Researcher: The target is a GYD domain-containing protein from a Gammaproteobacteria bacterium, possibly just one domain of it: MNKFVLFGSYTTEAMRGFIAQPDQNRRVAAEMIAEAVGAELLDFFLTKGEHDFVAVGQGTSSQILAIKMATMSSGALYNLRVLEEVDLAEPAALASKALANYKTPSSLGAK

The starting design is a 70-residue minibinder: SEEKEKRLREVREQMARKQKERSRLLKEAKEKVKRSGGKESALLEVRQVEDLARQSRKRYLAEIAAIENS

The two are predicted to dock like this:
């Protein structure tokens, strides 16, 4: 099970819903969809800026994909992005081996 | 076993954190009902949080029982 960060934006229709019910708690909706797929919601908050919310969750890749499919198909969200938690130790060790003899395009023409 | 006991501790801690969060959500939803004089959307939110709390508790208790019986 990995941690994930989901963020995105509400559609025009969803924004009309916020205007009609300005004190609705979208954390409740996020909890309900996480429970339905068996994932855990760790945090949720609305944001202002390029995106309208951030959700932090924990689950399998399939559970998170199911959440993305469900929420985007509802017509409430667009531009939903997903970041997955990573441990860099093994990749960094491999990158160090690869970098040891890497010749950049610019370095090949030097005299 | 030590591994079984570690798993039980983790699930119980998760359950406790979720119960605390569910209580906070319920308190907030009930305050909306009180402020609005029983607005339908606020009453729906209360029902949603209560249903969620029940579902989560049932799931965690089932997980604990499965670990204890493994």
């Amino acid at each position: 099970m990995n941690k994930f960060v989901l963020f995105g934006s509400y559609t025009t229709e969803a924004m009309r819903g916020f205007i009609a019910q300005p004190d609705q708690n979208r954390r409740v909706a996020a909890e309900m969809i996480a429970e339905a797929v068996g994932a855990e919601l760790l945090d949720f908050f609305l944001t202002k800026g390029e995106h309208d919310f951030v959700a932090v969750g924990q689950g399998t890749s399939s559970q998170i994909l199911a959440i993305k499919m469900a929420t985007m198909s509802s017509g409430a969200l667009y531009n939903l992005r997903v970041l997955e938690e990573v441990d860099l130790a093994e990749p960094a060790a491999l990158a160090s081996k690869a970098l040891a003899n890497y010749k950049t395009p610019s370095s090949l023409g030097a005299k | 076993s030590e591994e079984k006991e570690k798993r039980l501790r983790e699930v119980r801690e998760q359950m406790a954190r979720k119960q605390k969060e569910r209580s906070r959500l319920l308190k907030e939803a009930k305050e909306k009902v009180k402020r609005s004089g029983g607005k339908e959307s606020a009453l729906l939110e209360v029902r949603q949080v209560e249903d969620l709390a029940r579902q989560s508790r049932k799931r965690y208790l089932a997980e604990i029982a499965a670990i204890e019986n493994s």

What does the site look like?

Modeller: All structures and binding effects here are predictions, with no binder made or tested. The target offers a helical stretch bearing Arg27, Val28, Glu31, Met32 and Glu35, flanked by loop residues Gln21, Asp23, Gln24 and Asn25 and strand residues Glu40 and Leu41. It is a largely acidic surface around a small hydrophobic patch. The binder covers it with two helices and their connecting loop, laying Leu25, Val49 and Leu52 on the patch and pointing Lys18, Arg22 and Arg59 at the glutamates.

Researcher: The starting design is our parent sequence until something improves on it. What does K39S/Y60K do?

Modeller: Predicted binding is essentially unchanged, so the parent stays. In the binder's loop, Ser39 gives up the lysine's hydrogen bond to target Gln21. On the second helix, Lys60 replaces the tyrosine's hydrogen bond to target Glu40 with a salt bridge, and binder Arg59 picks up target Gly38. The losses and gains may cancel.

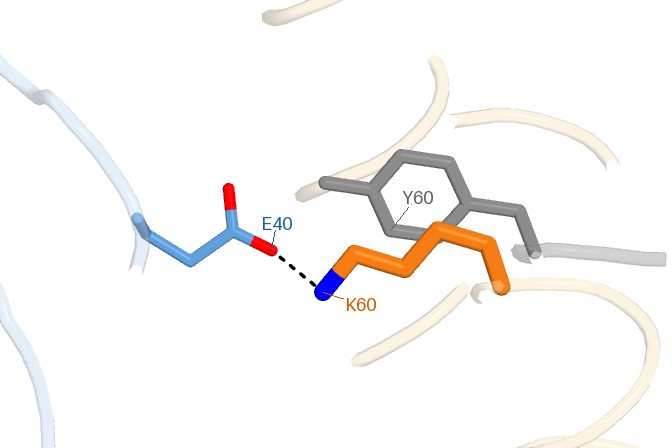
Y60K beside target Glu40, with the old side chain gray, the new one orange and target residues blue. Only one of the repeated predictions is pictured each time, with dashes for its possible hydrogen bonds; only those that persist from model to model count as bonds in the text.

Researcher: And R35F/E45S, one edit on each helix?

Modeller: That is predicted to weaken binding sharply, leaving no reliable pose. Binder Arg35 only grazes target Asp23, and binder Glu45 lies loosely against target Asp23, Gln24, Asn25 and Val28. Such faint contacts don't explain so large a loss.

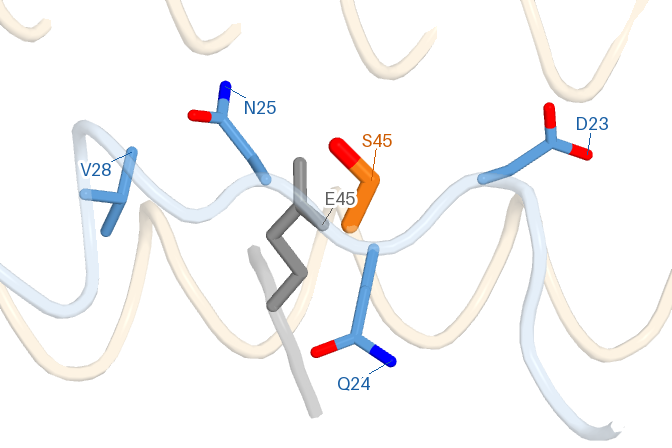
E45S near target Asp23, Gln24, Asn25 and Val28.

Researcher: What about E45D/R59K, which keeps both charges?

Modeller: Again, predicted binding is far weaker, with no dependable placement. Aspartate shortens the reach of binder position 45, while lysine lacks the broad guanidinium group with which binder Arg59 bridges target Glu35 and Glu40. Either could matter, though both sharp losses involve replacing Glu45.

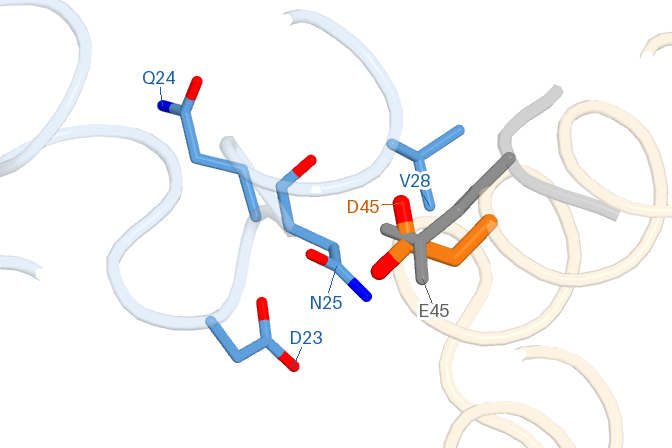
E45D alongside target Asp23, Gln24, Asn25 and Val28.

Researcher: How does R9A/Q14R on the first helix fare?

Modeller: It is predicted to strengthen binding and becomes the parent sequence. Binder position 9 has no lasting target contact before or after. Gln14 has none either, but Arg14 forms a salt bridge with target Glu40, which binder Lys18 stops bridging. Binder Lys39 also gains a salt bridge to target Asp23. A long cation suits this acidic edge, although the edits aren't tested separately.

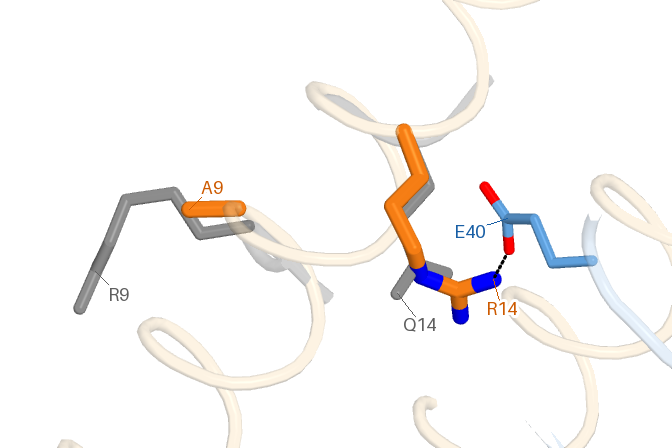
Q14R and R9A, with target Glu40.

Researcher: What happens with K39Y/S56K?

Modeller: The pair is predicted to weaken binding and is dropped. Binder Tyr39 hydrogen-bonds to target Gln21 but loses the salt bridge to Asp23. On the second helix, Lys56 trades serine's hydrogen bond to target Glu35 for salt bridges with Glu31 and Glu35, while binder Arg22 loses Glu31. The added lysine may simply compete for an acid that already has a partner.

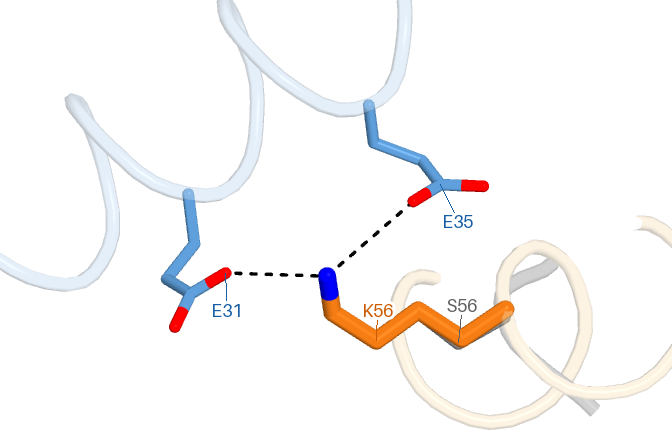
S56K with target Glu31 and Glu35.

Researcher: And R24E/S56G?

Modeller: Stronger binding is predicted, and this is the new parent sequence. Binder Arg24, on the first helix, sits near target Arg27; glutamate removes that like-charge pairing without making a steady contact of its own. Binder Gly56 keeps a hydrogen bond to target Glu35, now through its backbone. Reduced repulsion is a plausible cause, but glycine may contribute too.

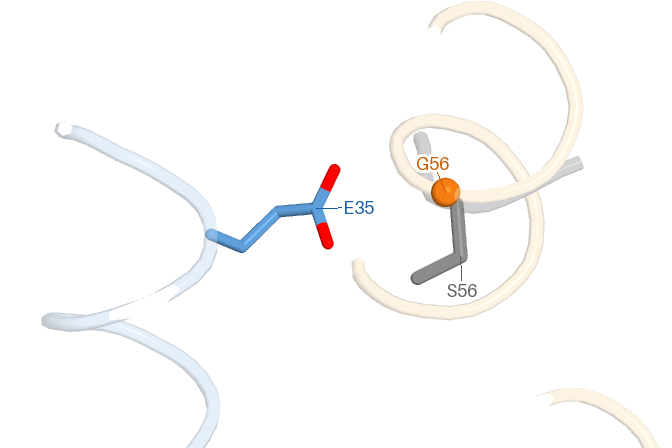
S56G next to target Glu35.

Researcher: What does the K20A/E28Q round give?

Modeller: Predicted binding holds level, and neither first-helix edit is kept. Binder position 20 has no stable target contact as lysine or alanine, and position 28 just brushes target Asn25 as glutamate or glutamine. Neither charge seems important here.

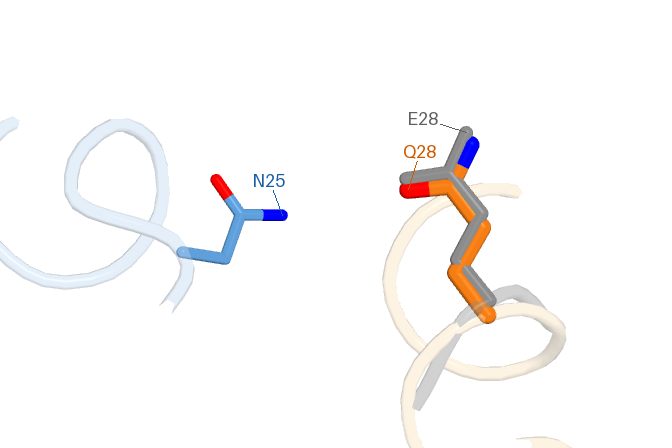
E28Q near target Asn25.

Researcher: How about K18D/K32D, also on the first helix?

Modeller: These are predicted to weaken binding severely, and no credible pose remains. Binder Lys18 forms a salt bridge with target Glu31, rests against Glu40 and hydrogen-bonds to the backbone of Leu41. Binder Lys32 hydrogen-bonds to the backbone of target Asp23. Aspartate side chains cannot donate those bonds, and they probably repel the surrounding acids.

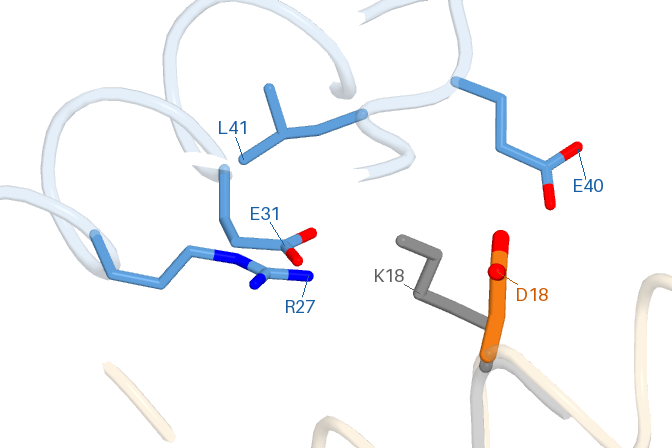
K18D overlaid on the parent's pose, with target Arg27, Glu31, Glu40 and Leu41.

Researcher: What about K39F/E45Q?

Modeller: A large drop in predicted binding rules that out. Binder Lys39 holds both target Gln21 and Asp23 in this parent, whereas phenylalanine, with no polar tip, only skims Gln21. Binder Glu45 rests on target Val28, but Gln45 shifts to Asn25 and hydrogen-bonds to its backbone. That new bond apparently cannot cover the losses.

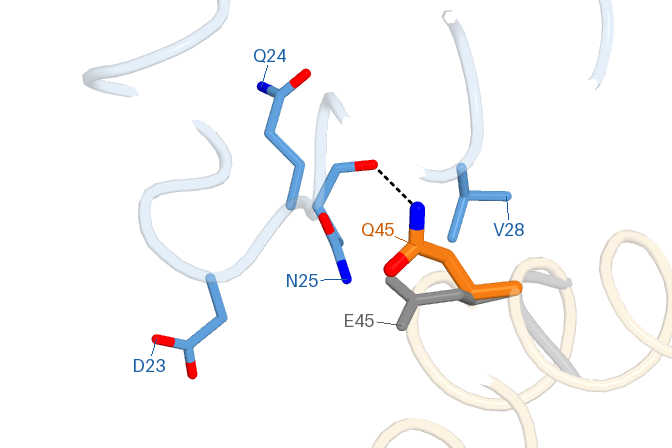
E45Q among target Asp23, Gln24, Asn25 and Val28.

Researcher: And K39Y/L52M?

Modeller: This is predicted to weaken binding, so the parent stands. Binder Tyr39 loses the Asp23 salt bridge and hardly reaches target Gln21. On the second helix, Leu52 lies across target Glu31, Met32 and Glu35; methionine keeps the first two but leaves Glu35. Binder Tyr60 also loses its hydrogen bond to target Glu40. Branched leucine may fit better, but the loop edit could account for the decline.

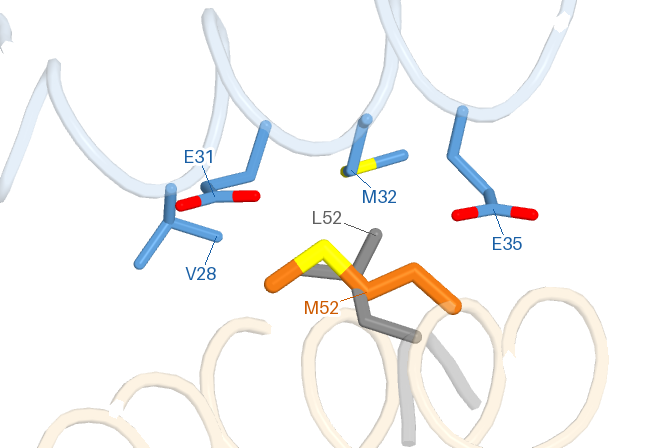
L52M against target Val28, Glu31, Met32 and Glu35.

Researcher: What comes of R14Q/K18Q?

Modeller: Binding is predicted to weaken, and the edits are discarded. Neutral glutamines remove binder Arg14's salt bridge to target Glu40, along with Lys18's bridge to Glu31 and its bond to the Leu41 backbone. Both make only glancing contacts, and binder Lys39 lets go of target Gln21. Polarity without positive charge seems insufficient here.

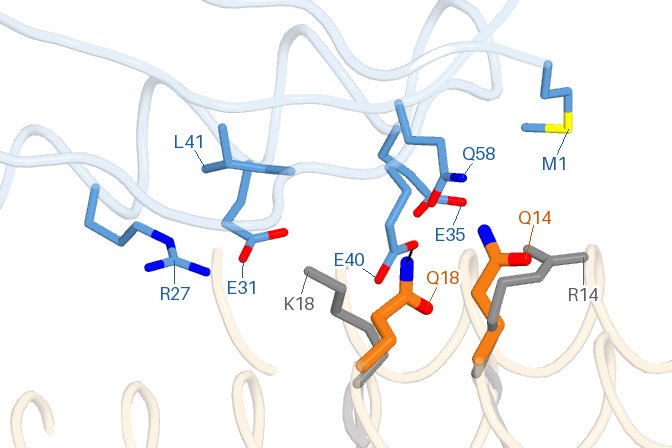
K18Q and R14Q, with target residues including Glu31, Glu35, Glu40 and Leu41.

Researcher: How does A53L/E63Q on the second helix do?

Modeller: It is predicted to strengthen binding, so it becomes the parent sequence. Neither binder position has a steady target contact before or after, and binder Arg14 even loses its packing against target Glu40, though the salt bridge stays. The contacts don't explain the gain. Leucine might support the binder's fold, or shedding a negative charge might suit the acidic site.

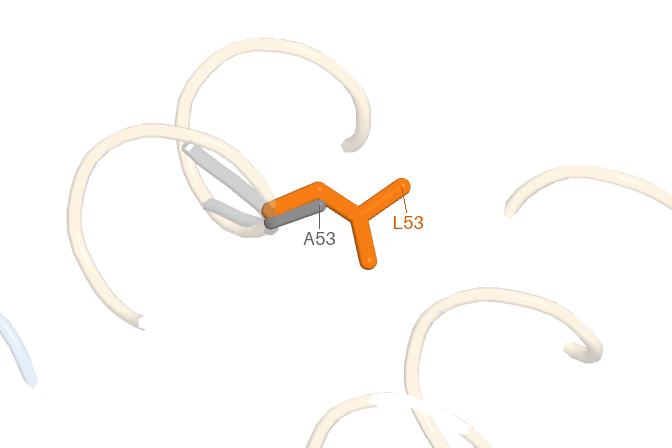
A53L, with no target residue close enough to draw.

Researcher: And E10A/S36T on the first helix?

Modeller: They make no real difference to predicted binding and aren't carried forward. Binder position 10 still has no persistent target contact, and Thr36 adds only a light touch on target Asp23.

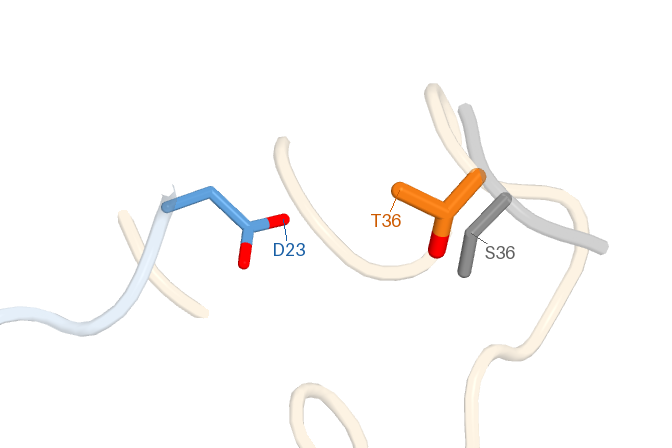
S36T near target Asp23.

Researcher: What about L25S/K39L?

Modeller: Much weaker binding is predicted. Binder Leu25, on the first helix, nestles against target Arg27 and Val28, and the small, polar serine loses both. Leu39 gives up the loop's hold on target Gln21 and Asp23. Binder Glu45 moves from target Val28 to Asn25 while binder Gln48 takes up Val28, but this rearrangement seems a poor substitute.

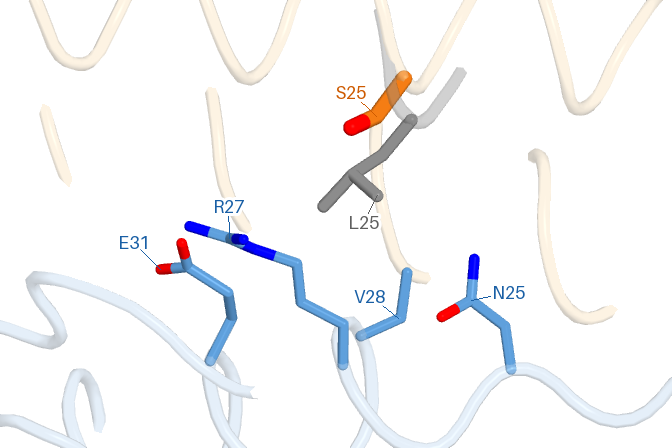
L25S facing target Asn25, Arg27, Val28 and Glu31.

Researcher: What does R17K/R22K do on that helix?

Modeller: It is predicted to weaken binding, so both arginines stay. Binder Arg17 has only a slight contact with target Glu40, which lysine loses. Binder Arg22 spans target Glu31 and Glu35, whereas Lys22 keeps only Glu35. Arginine's wider head probably matters when neighbouring acids have to be engaged together.

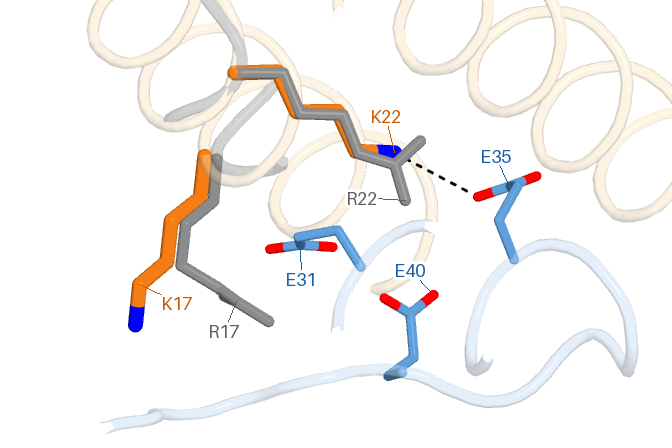
R22K and R17K with target Glu31, Glu35 and Glu40.

Researcher: And R14N/E21H?

Modeller: Predicted binding falls steeply. Binder Asn14, short and neutral, loses the salt bridge to target Glu40. Further along the first helix, His21 replaces glutamate's salt bridge to target Arg27 with a hydrogen bond and packing. Binder Lys18 also abandons target Glu31 and the Leu41 backbone for Glu35, so the damage may extend beyond the edited positions.

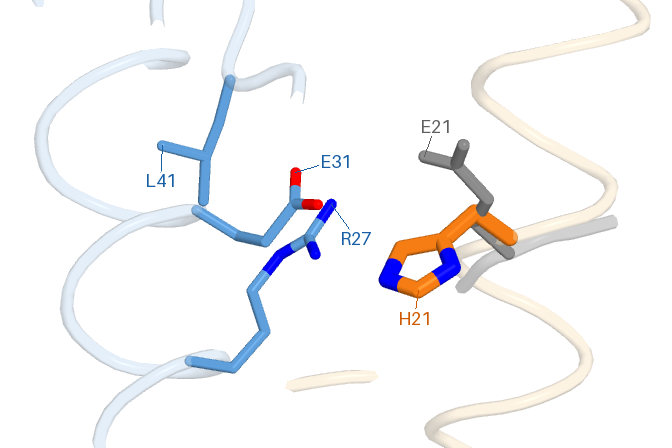
E21H with target Arg27, Glu31 and Leu41.

Researcher: How about E21T/E28Q?

Modeller: Predicted binding is about the same, and the parent stays. Binder Thr21 loses the salt bridge to target Arg27, but also removes a negative charge close to target Glu31. Binder Gln28 turns a marginal contact with target Asn25 into a hydrogen bond, which might be compensating.

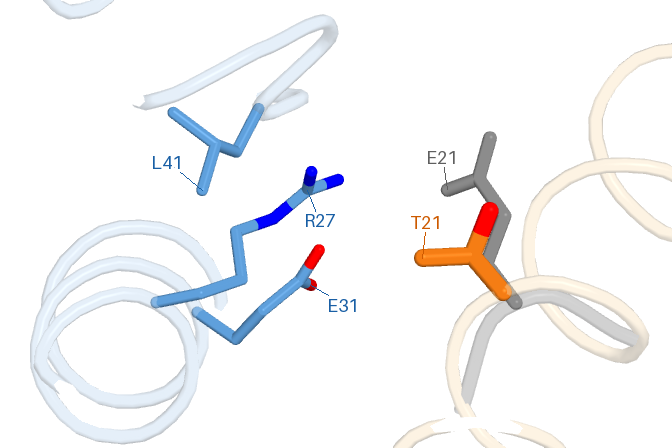
E21T beside target Arg27, Glu31 and Leu41.

Researcher: And E21T/K30Q?

Modeller: That also leaves predicted binding unchanged and isn't kept. Binder Thr21 again only grazes target Arg27 and Glu31, and position 30, on the same helix, makes no steady contact either way. So Gln28 is apparently not needed as compensation. Glu21's attraction to Arg27 may be roughly offset by repulsion from Glu31.

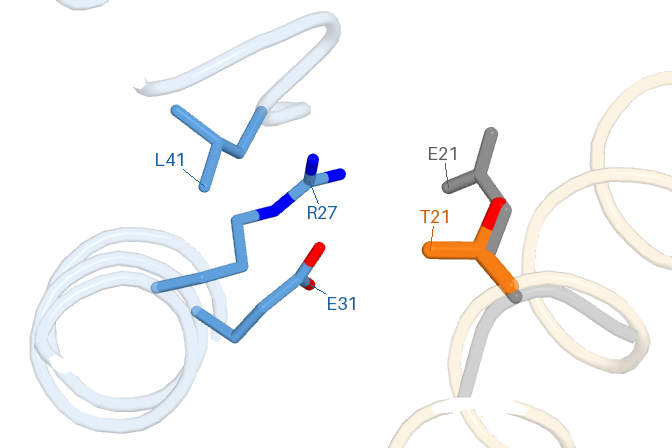
E21T with target Arg27, Glu31 and Leu41.

Researcher: Which design is best overall?

Modeller: The one carrying R9A/Q14R/R24E/A53L/S56G/E63Q, which has a confidently modelled interface and is predicted to bind far more strongly than the start: SEEKEKRLAEVRERMARKQKERSELLKEAKEKVKRSGGKESALLEVRQVEDLLRQGRKRYLAQIAAIENS

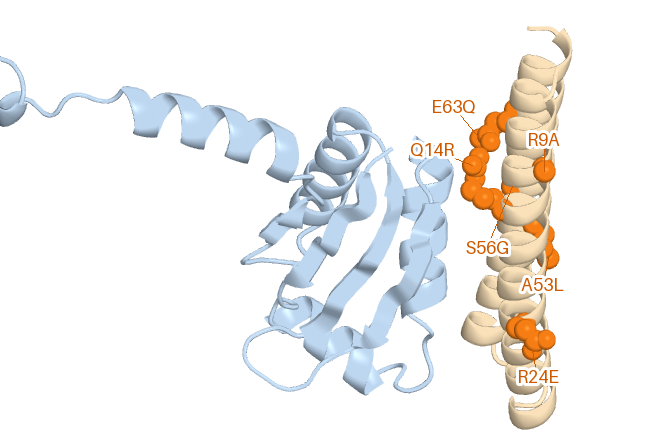
The final complex, with the target pale blue, the binder pale orange and side chains that differ from the start as orange spheres.

Researcher: So what does this target want from a binder?

Modeller: The predictions favor well-placed positive charges around a hydrophobic centre, bearing in mind that every edit comes paired with another. On the binder's first helix, that means Arg14 for target Glu40, Lys18 for Glu31 and the Leu41 backbone, and Arg22 across Glu31 and Glu35. Binder Lys32 and Lys39 hold the target's loop around Gln21 and Asp23, while Arg59 and Tyr60 meet target Glu35 and Glu40.

In the centre, they favor keeping binder Leu25, Val49 and Leu52 over the patch formed by target Val28 and Met32. Binder Glu45 is worth keeping too, since every round that replaces it is predicted to weaken binding sharply. Glycine suits binder position 56, and the Leu53/Gln63 pair helps for reasons that remain unclear. Position 21 tolerates threonine.

They argue against acids at binder positions 18 and 32, neutral replacements at 14 and 18, aromatic or hydrophobic residues at 39, and a small polar residue at 25. Extra positive charge is not automatically useful either: it is best kept away from target Arg27 and aimed where it adds a salt bridge without costing the interface elsewhere.